User: My target is purine nucleoside phosphorylase from Treponema, a purine salvage enzyme. Where does my nanobody sit on it?

Target: MKSGSVLYGQFTENNDSPVWGMTLRNAGSMRFRWNEVNENRQSFLSELCGRDRKIAQVELYHSKEVVFVNEASECDGIKADGILTSNRSIIPVVTVADCMPIYMYDPVSGVAGMLHSGWKGTGIVENALSLAAEKCGSKPENFRIVLGPHIHDCCYNVDEQRASYFADNFTPDCIKIISPGQYALSLAAANIAVLKRCGVPDRNICIRPECTCCNDKFGSFRRETAPFASLPPEEKAGKFTVQAAFIKF

Starting nanobody: QVQLVESGGGSVQAGGSLRLSCAASGSRFFLAAMAWFRQAPGKGREGVAVIVKGTSYADAVKGRFTISQDNAKNTLYLQMNSLKPEDTAMYYCAANTYWYDNTDPFSEDLYAYWGQGTQVTVSS

Computed backbone of the complex, before any changes:
């Protein structure tokens, strides 16, 4: 039996609910840029969508921008960090490597949202919830949220400036002091604070426990680029495995 | 975090029936994969029945055992009919909150959470 290369889960117990998914390191890199060819990604996505579905994808730029689409082609050439849709024939896809994939589904309105959230993008869930309300009348209390595998506070150390920014803008509870000038940051705690302020019930929020940096089943920017710490950021592309995060009806 | 507790084991004569229960507790994890495994004395642990995107049964129990769940009570069941002496084993409840693609649902490696087991003894 071949070992799986994709992690799946559900939002609800209902069989007609979509599944959330994330590729593992052994699936190869899912890196995406509009002006690049990635044959490994193309092959995977072709198999994922089959004949009956379409891939909606955006080039990430670490923003809080979210787009709502009725057709996959509405994403063509778009840079954003989140995709909302109510079209059951669309598979929204983002990429992650230590940043948090945030999976959203409202069984009442039928809206699904696939978000990418790093430290710069923390709070993107507020924009996603606002856009879902605007486009579909969705209510925050009906959303089911999965905070997918990401770099956890066991591995995510930040300086005092970033720690202060998070404590002041989200919650002090997302920061733990490691030593003078070094802090552990929980991206999950920060995003949960935003979700709760927006009216998402705590009972509707699931946090995946997998740290992508600790667990080598996942690609990790921090772990995989550590041997290349002296290189400029642009030369680190290709030194780590990017995962695709997606929602499939 | 997820705790699984089996019950309903016991002794029964061949041809009899038992119903095993598995109570799941813990916070908000949806149990996406659920299963019964068993281990007879001196043998390895083997899958009996699973719910992973539908139900599947080991060949030895098809037509005799039925796996089901009651989501309102957060409980997994195994109805065992027409019991045979070779069904004598410790029965384990197993679960996980995710699955991998193209993975055998009877593989122990799919399941992260295990109960302590309940004994079933079938006498001739």
């Amino acid at each position: 039996m071949k070992s799986g290369s994709v992690l799946y889960g559900q939002f609800t117990e209902n069989n007609d609910s979509p599944v959330w998914g994330m590729t593992l390191r052994n699936a190869g890199s899912m890196r995406f840029r509009w002006n690049e060819v990635n044959e490994n990604r193309q092959s995977f996505l072709s198999e994922l969508c089959g004949r009956d579905r379409k891939i909606a994808q955006v080039e990430l730029y670490h923003s809080k921008e979210v787009v709502f689409v009725n057709e996959a082609s509405e994403c063509d050439g778009i840079k954003a960090d989140g995709i909302l849709t109510s079209n059951r024939s669309i598979i929204p896809v983002v990429t992650v490597a230590d940043c948090m994939p945030i999976y959203m589904y409202d069984p009442v309105s039928g809206v699904a949202g696939m978000l990418h959230s790093g430290w710069k993008g923390t709070g993107i869930v507020e924009n996603a919830l606002s856009l879902a309300a605007e486009k579909c009348g969705s209510k925050p209390e009906n959303f089911r949220i999965v905070l997918g595998p990401h770099i956890h506070d066991c591995c995510y150390n930040v300086d005092e400036q970033r720690a202060s920014y998070f404590a002041d803008n989200f919650t002090p509870d997302c920061i733990k002091i490691i030593s003078p000038g070094q802090y552990a940051l929980s991206l999950a705690a920060a995003n949960i604070a935003v979700l709760k302020r927006c009216g998402v019930p705590d009972r509707n929020i699931c946090i995946r426990p997998e740290c992508t940096c600790c667990n080598d089943k996942f690609g990790s920017f921090r772990r995989e680029t550590a041997p290349f710490a002296s290189l400029p950021p642009e030369e680190k592309a290709g030194k780590f495995t990017v995962q695709a995060a997606f929602i499939k009806f | 975090q997820v705790q699984l507790v089996e019950s309903g084991g016991g002794s029964v004569q061949a041809g009899g029936s038992l119903r095993l229960s598995c109570a799941a507790s813990g916070s908000r994890f949806f149990l996406a994969a659920m299963a019964w495994f068993r281990q007879a004395p001196g043998k390895g642990r083997e899958g009996v029945a699973v719910i992973v995107k539908g139900t599947s049964y080991a060949d030895a129990v098809k037509g005799r055992f039925t796996i089901s769940q009651d989501n309102a009570k957060n409980t997994l069941y195994l109805q065992m009919n027409s019991l045979k002496p070779e069904d004598t084993a410790m029965y384990y409840c197993a679960a996980n909150t995710y699955w991998y693609d193209n993975t055998d649902p009877f593989s122990e490696d799919l399941y992260a959470y295990w109960g302590q087991g309940t004994q079933v003894t079938v006498s001739s």

Model: It lies along the target's N-terminal strand and nearby loops. CDR3 pairs with that strand backbone to backbone, while CDR1 reaches a neighboring patch. Every structure and binding outcome here is computed, not measured. Numbering runs sequentially along each chain, with no antibody scheme. Each step starts from the best design so far, the template.

User: Does A32Q in CDR1 leave binding unchanged?

Model: No, predicted binding drops sharply. The binder's Ala32 only grazes target Gln10, and with glutamine the nanobody cannot be placed reliably. There may be too little room for a longer side chain.

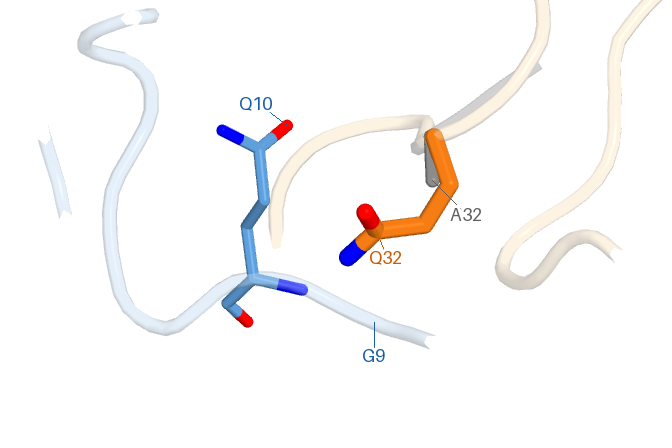
A32Q beside target Gly9 and Gln10, with the old side chain gray, the new one orange and target residues blue. The close-ups each come from a single predicted structure, whose polar contacts are dashed; the text goes by what most predictions agree on, which may be fewer bonds.

User: Is D104H in CDR3 likely to be harmful?

Model: Yes, it is predicted to be very harmful. The binder's Asp104 has no lasting contact with the target, yet histidine leaves the docking uncertain. The contacts don't explain this loss.

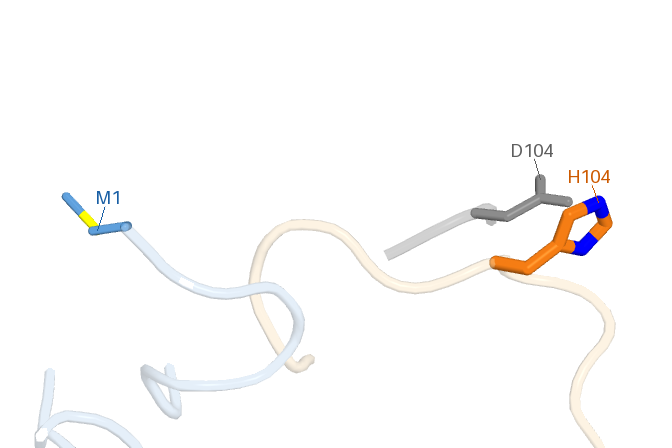
D104H with target Met1.

User: Following T97I in CDR3, how does the binder compare with the template?

Model: It is predicted to bind far worse. The binder's Thr97 hydrogen-bonds to target Arg208, and no convincing complex emerges with isoleucine. Both side chains are branched, but isoleucine lacks the hydroxyl, which probably matters here.

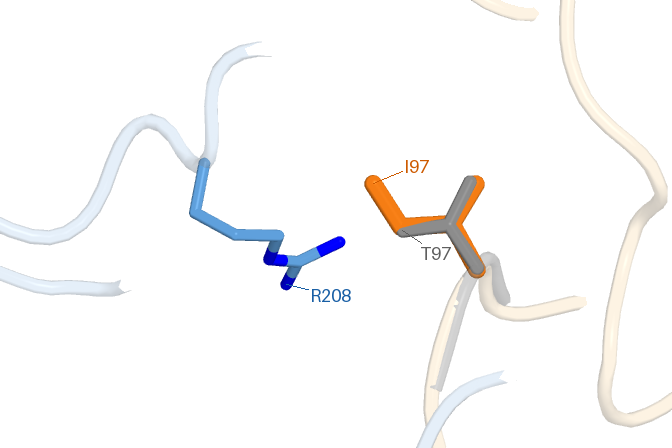
T97I with target Arg208.

User: Estimate whether D104R improves, impairs or maintains binding.

Model: It impairs predicted binding, though less severely than histidine, and the placement is again doubtful. Both substitutions remove a negative charge, so the binder's Asp104 may help indirectly, perhaps by shaping CDR3.

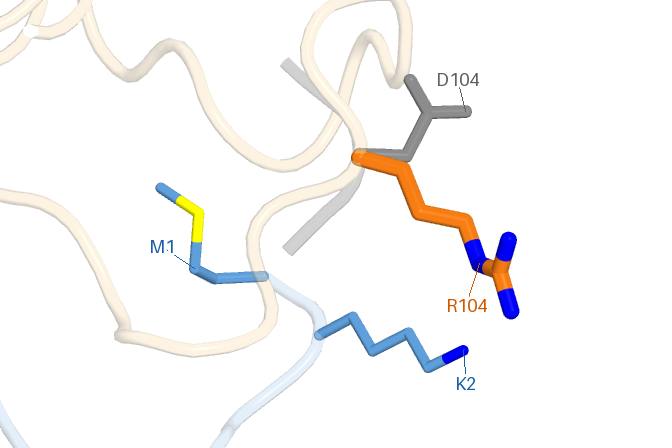
D104R with target Met1 and Lys2.

User: Does F29Y with Y100R improve binding, or is it a liability?

Model: It's a large predicted liability. In the template, CDR1's Phe29 rests against target Cys206, while CDR3's Tyr100 covers target Gly4, Leu7 and Leu24 and hydrogen-bonds to Lys217. The variant has no dependable docking. Arginine may suit those leucines poorly, but the two substitutions cannot be judged separately.

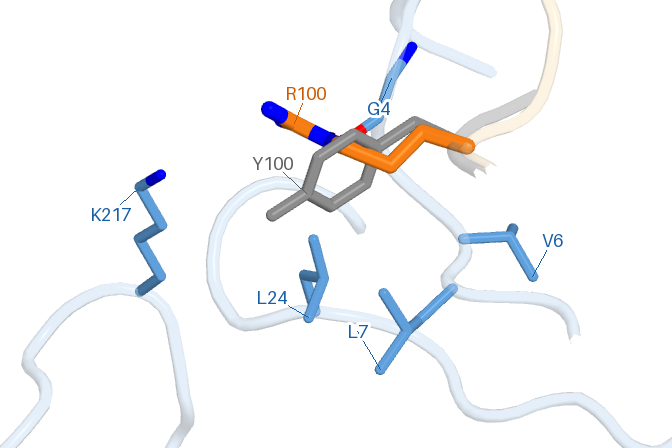
Y100R with target Gly4, Leu7, Leu24 and Lys217.

User: Gain, loss or no change from K53R in CDR2?

Model: A predicted gain. The binder's Lys53 has no consistent partner, whereas Arg53 lies against target Val19 and makes a backbone hydrogen bond with Asn15. Arginine's longer reach and flat end plausibly help CDR2 engage this surface. K53R joins the template.

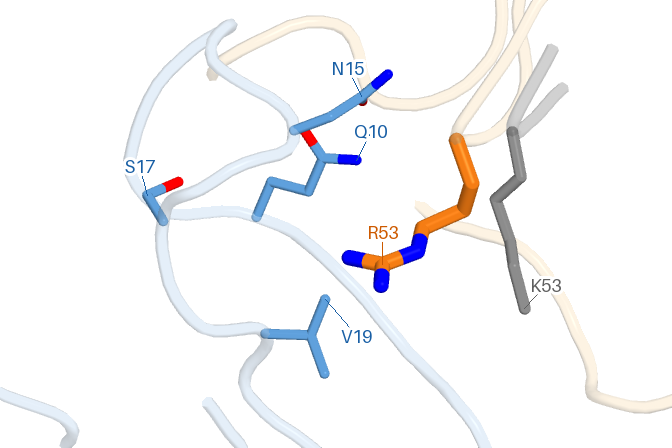
K53R with target Gln10, Asn15, Ser17 and Val19.

User: Does F30Y with Y98D leave binding unchanged?

Model: No, predicted binding goes down. CDR1's Phe30 contacts target Gln10, Thr12 and Glu13, while Tyr30 meets Phe11 and Thr12 and hydrogen-bonds to Arg144. CDR3's Asp98 keeps tyrosine's contact with target Leu7 and adds a salt bridge to Arg208, but sits near the negative Glu210.

Elsewhere, binder Ala32 and Asn71 gain contacts, while Phe29 loses target Ile207 and Arg208. Repulsion and lost packing may outweigh the new bonds, though neither substitution is isolated.

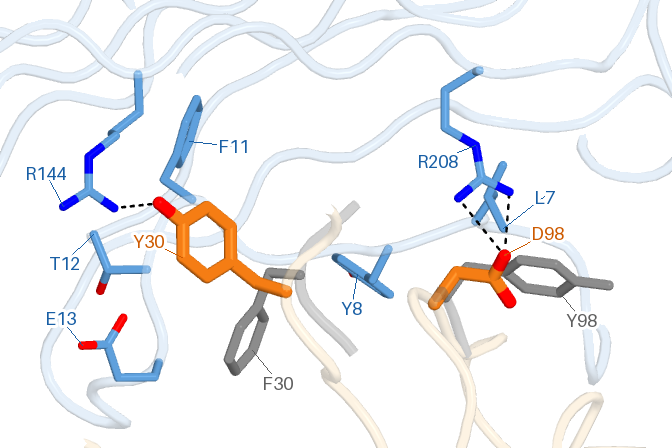
F30Y and Y98D with target Leu7, Phe11, Thr12, Arg144 and Arg208.

User: Is Y98G likely to be harmful?

Model: Yes, it is expected to weaken binding. The binder's Tyr98 leans on target Leu7, whereas glycine merely brushes Tyr8, Gly9 and Arg208. Binder Asn96 gains a hydrogen bond to target Arg208, but the binder's Phe29 and Arg53 lose packing. Removing the ring probably uncovers the leucine and loosens CDR3.

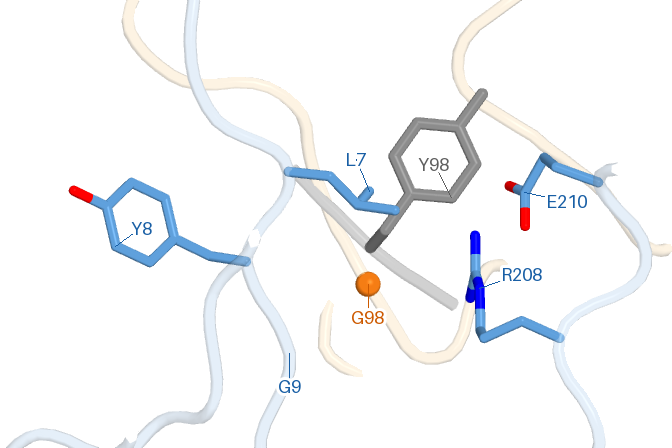
Y98G with target Leu7, Tyr8, Gly9 and Arg208.

User: Following R28I in CDR1, how does the binder compare with the template?

Model: It is predicted to bind worse. The binder's Arg28 forms a salt bridge with target Asp202, and isoleucine finds no stable partner. Neighboring Phe29 also loses target Ile207 and Arg208, suggesting that this part of CDR1 shifts.

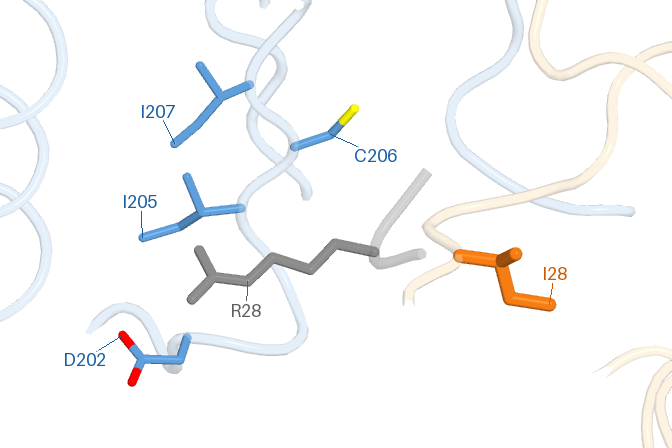
R28I with target Asp202, Ile205, Cys206 and Ile207.

User: Estimate whether Y100T improves, impairs or maintains binding.

Model: It roughly maintains predicted binding. The binder's Tyr100 covers target Leu7 and Leu24 and hydrogen-bonds to Lys217, while threonine sits against Gly4 and Leu7. The ring and its hydrogen bond seem dispensable when some packing remains. With no gain, the template keeps tyrosine.

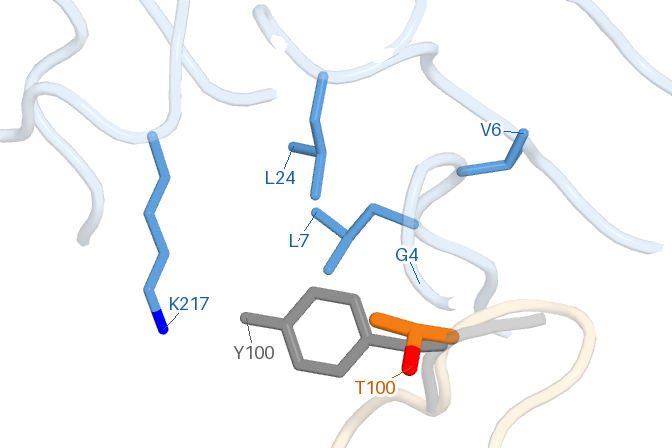
Y100T with target Gly4, Leu7, Leu24 and Lys217.

User: Does D101S with N102G, both in CDR3, improve binding, or is it a liability?

Model: It improves predicted binding. The binder's Ser101 preserves aspartate's backbone pairing with target Gly4 and Val6, along with its packing against Val6 and Tyr8. Binder Asn102 rests on target Ser3 and makes a backbone hydrogen bond to it, while Gly102 only skims it. Framework Gln69 gains a hydrogen bond to the backbone of target Glu13.

A small, neutral residue may be easier to bury against the strand, and glycine may ease the loop's turn, but the credit belongs to the pair. Both enter the template.

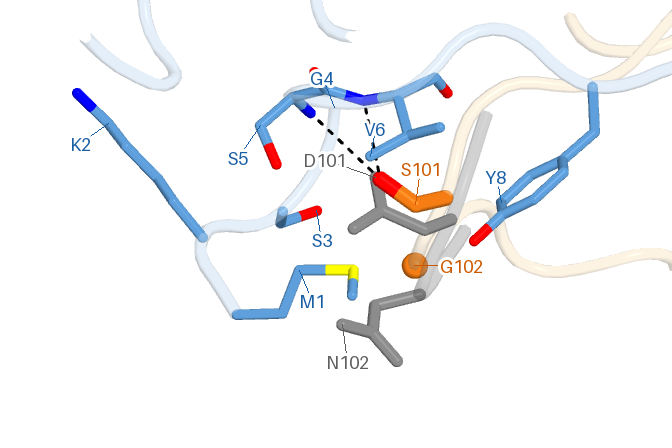
D101S and N102G with target Ser3, Gly4, Ser5, Val6 and Tyr8.

User: Gain, loss or no change from T97Y with Y100I?

Model: A large predicted loss. The binder's Tyr97 gives up threonine's hydrogen bond to target Arg208, and Ile100 only grazes the target leucines that tyrosine covers. Binder Phe30 gains contact with target Gln10, but Arg53 and Gln69 lose their hydrogen bonds to target Gln10 and Glu13, respectively. Given T97I, losing threonine is a plausible cause, although Y100I may contribute.

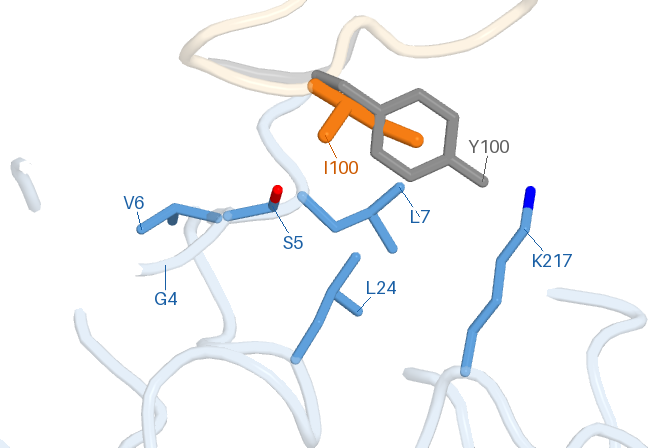
Y100I with target Ser5, Val6, Leu7 and Leu24.

User: Does F29R leave binding unchanged?

Model: No, predicted binding goes up. In this template, the binder's Phe29 makes only glancing contact with target Phe11, whereas Arg29 lies against target Arg144 and Arg203. Like charges normally repel, but arginines can stack their flat ends, so the added packing may outweigh that cost. F29R is carried forward.

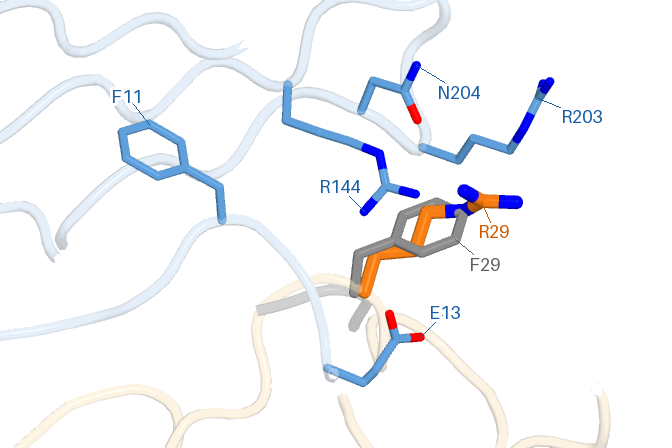
F29R with target Phe11, Arg144 and Arg203.

User: Is S101V likely to be harmful?

Model: Yes, the predicted harm is large. The binder's Ser101 hydrogen-bonds to the backbone of target Gly4, Ser5 and Val6, and valine yields no trustworthy complex. Serine and aspartate both fit here and are both polar, so valine's nonpolar branch may crowd the strand while offering it no hydrogen bond.

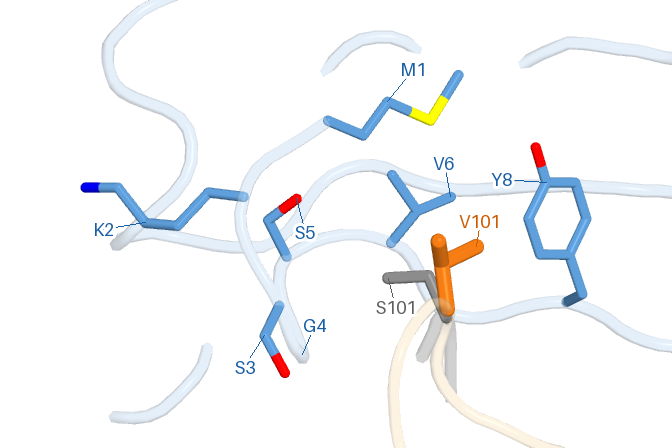
S101V with target Gly4, Ser5, Val6 and Tyr8.

User: Following W99L in CDR3, how does the binder compare with the template?

Model: It is predicted to bind far worse. The binder's Trp99 pairs with the backbone of target Tyr8 and spreads across Tyr8, Gly9, Gln10 and Val19. With leucine, the nanobody's position becomes uncertain, probably because the smaller side chain cannot span that surface.

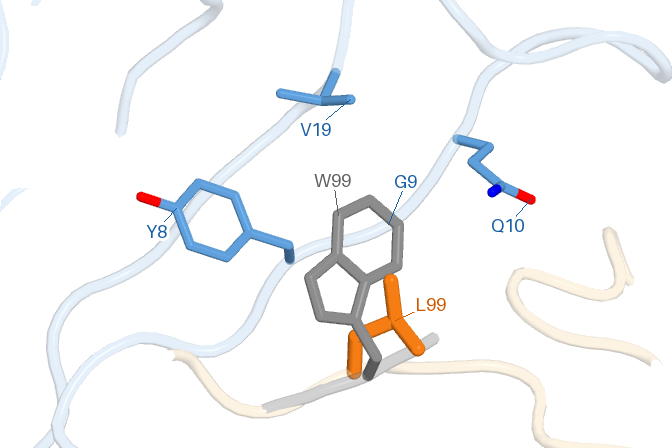
W99L with target Tyr8, Gly9, Gln10 and Val19.

User: Estimate whether R28Y improves, impairs or maintains binding.

Model: It is expected to roughly maintain it. The binder's Arg28 now forms its salt bridge with target Glu13, which tyrosine hardly reaches. That bridge therefore seems optional. The contrast with R28I could reflect either the side chain or the changed template. Arginine stays.

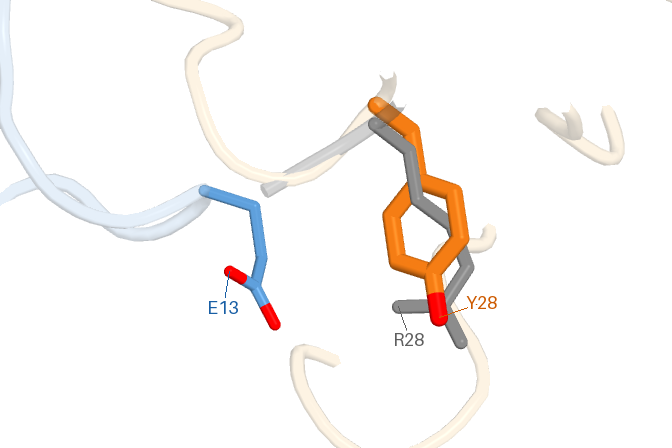
R28Y with target Glu13.

User: Does R53P improve binding, or is it a liability?

Model: It's a predicted liability. The binder's Arg53 hydrogen-bonds to target Gln10 and the backbones of Asn15 and Ser17, and rests on Val19. Proline, which cannot donate hydrogen bonds, only brushes Gln10 and Val19. Framework Asn71 also loses its packing against target Glu13, suggesting a looser hold on that whole loop.

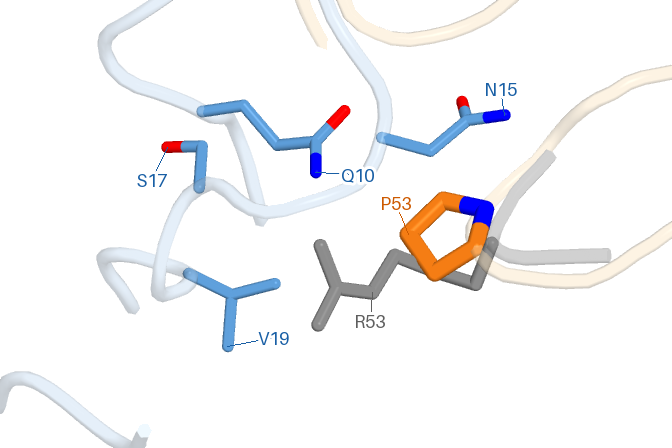
R53P with target Gln10, Asn15, Ser17 and Val19.

User: Which design is best overall?

Model: The template carrying F29R, K53R, D101S and N102G. It is predicted to bind far better than the starting nanobody, and its interface is modelled with confidence.

Final nanobody: QVQLVESGGGSVQAGGSLRLSCAASGSRRFLAAMAWFRQAPGKGREGVAVIVRGTSYADAVKGRFTISQDNAKNTLYLQMNSLKPEDTAMYYCAANTYWYSGTDPFSEDLYAYWGQGTQVTVSS

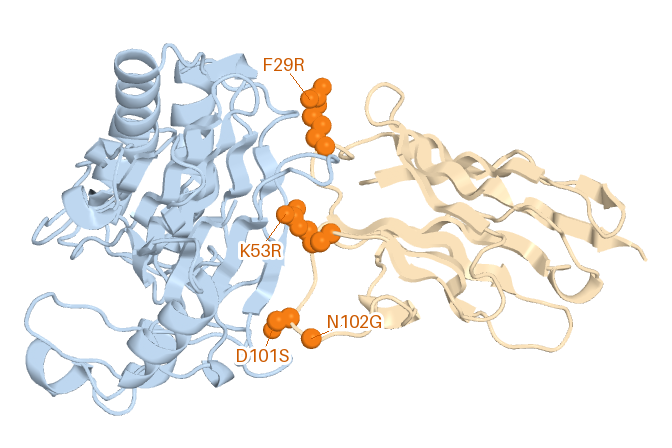
The whole final complex, with the target pale blue, the binder pale orange and the side chains that differ from the start as orange spheres.

User: What does this target want from a binder?

Model: The predictions favor a CDR3 paired with the target's N-terminal strand. On the binder, that means threonine at 97 to bond with target Arg208, a ring at 98 over target Leu7, and broad tryptophan at 99. They also favor small, polar serine at 101 together with glycine at 102, while position 100 accepts tyrosine or threonine.

Around that core, they favor arginine at 53 to bond with the adjacent target loop, and arginine at 29 against target Arg144 and Arg203. Binder Phe30 ends up in a largely nonpolar patch that includes target Phe11, Val146 and Ile205. Position 28 tolerates arginine or tyrosine, though isoleucine fares worse in an earlier template.

The predictions argue against glutamine in place of the binder's small Ala32, branched nonpolar residues at 97 or 101, glycine at 98, leucine at 99 and proline at 53. They also favor keeping the binder's Asp104, even though it makes no lasting contact with the target.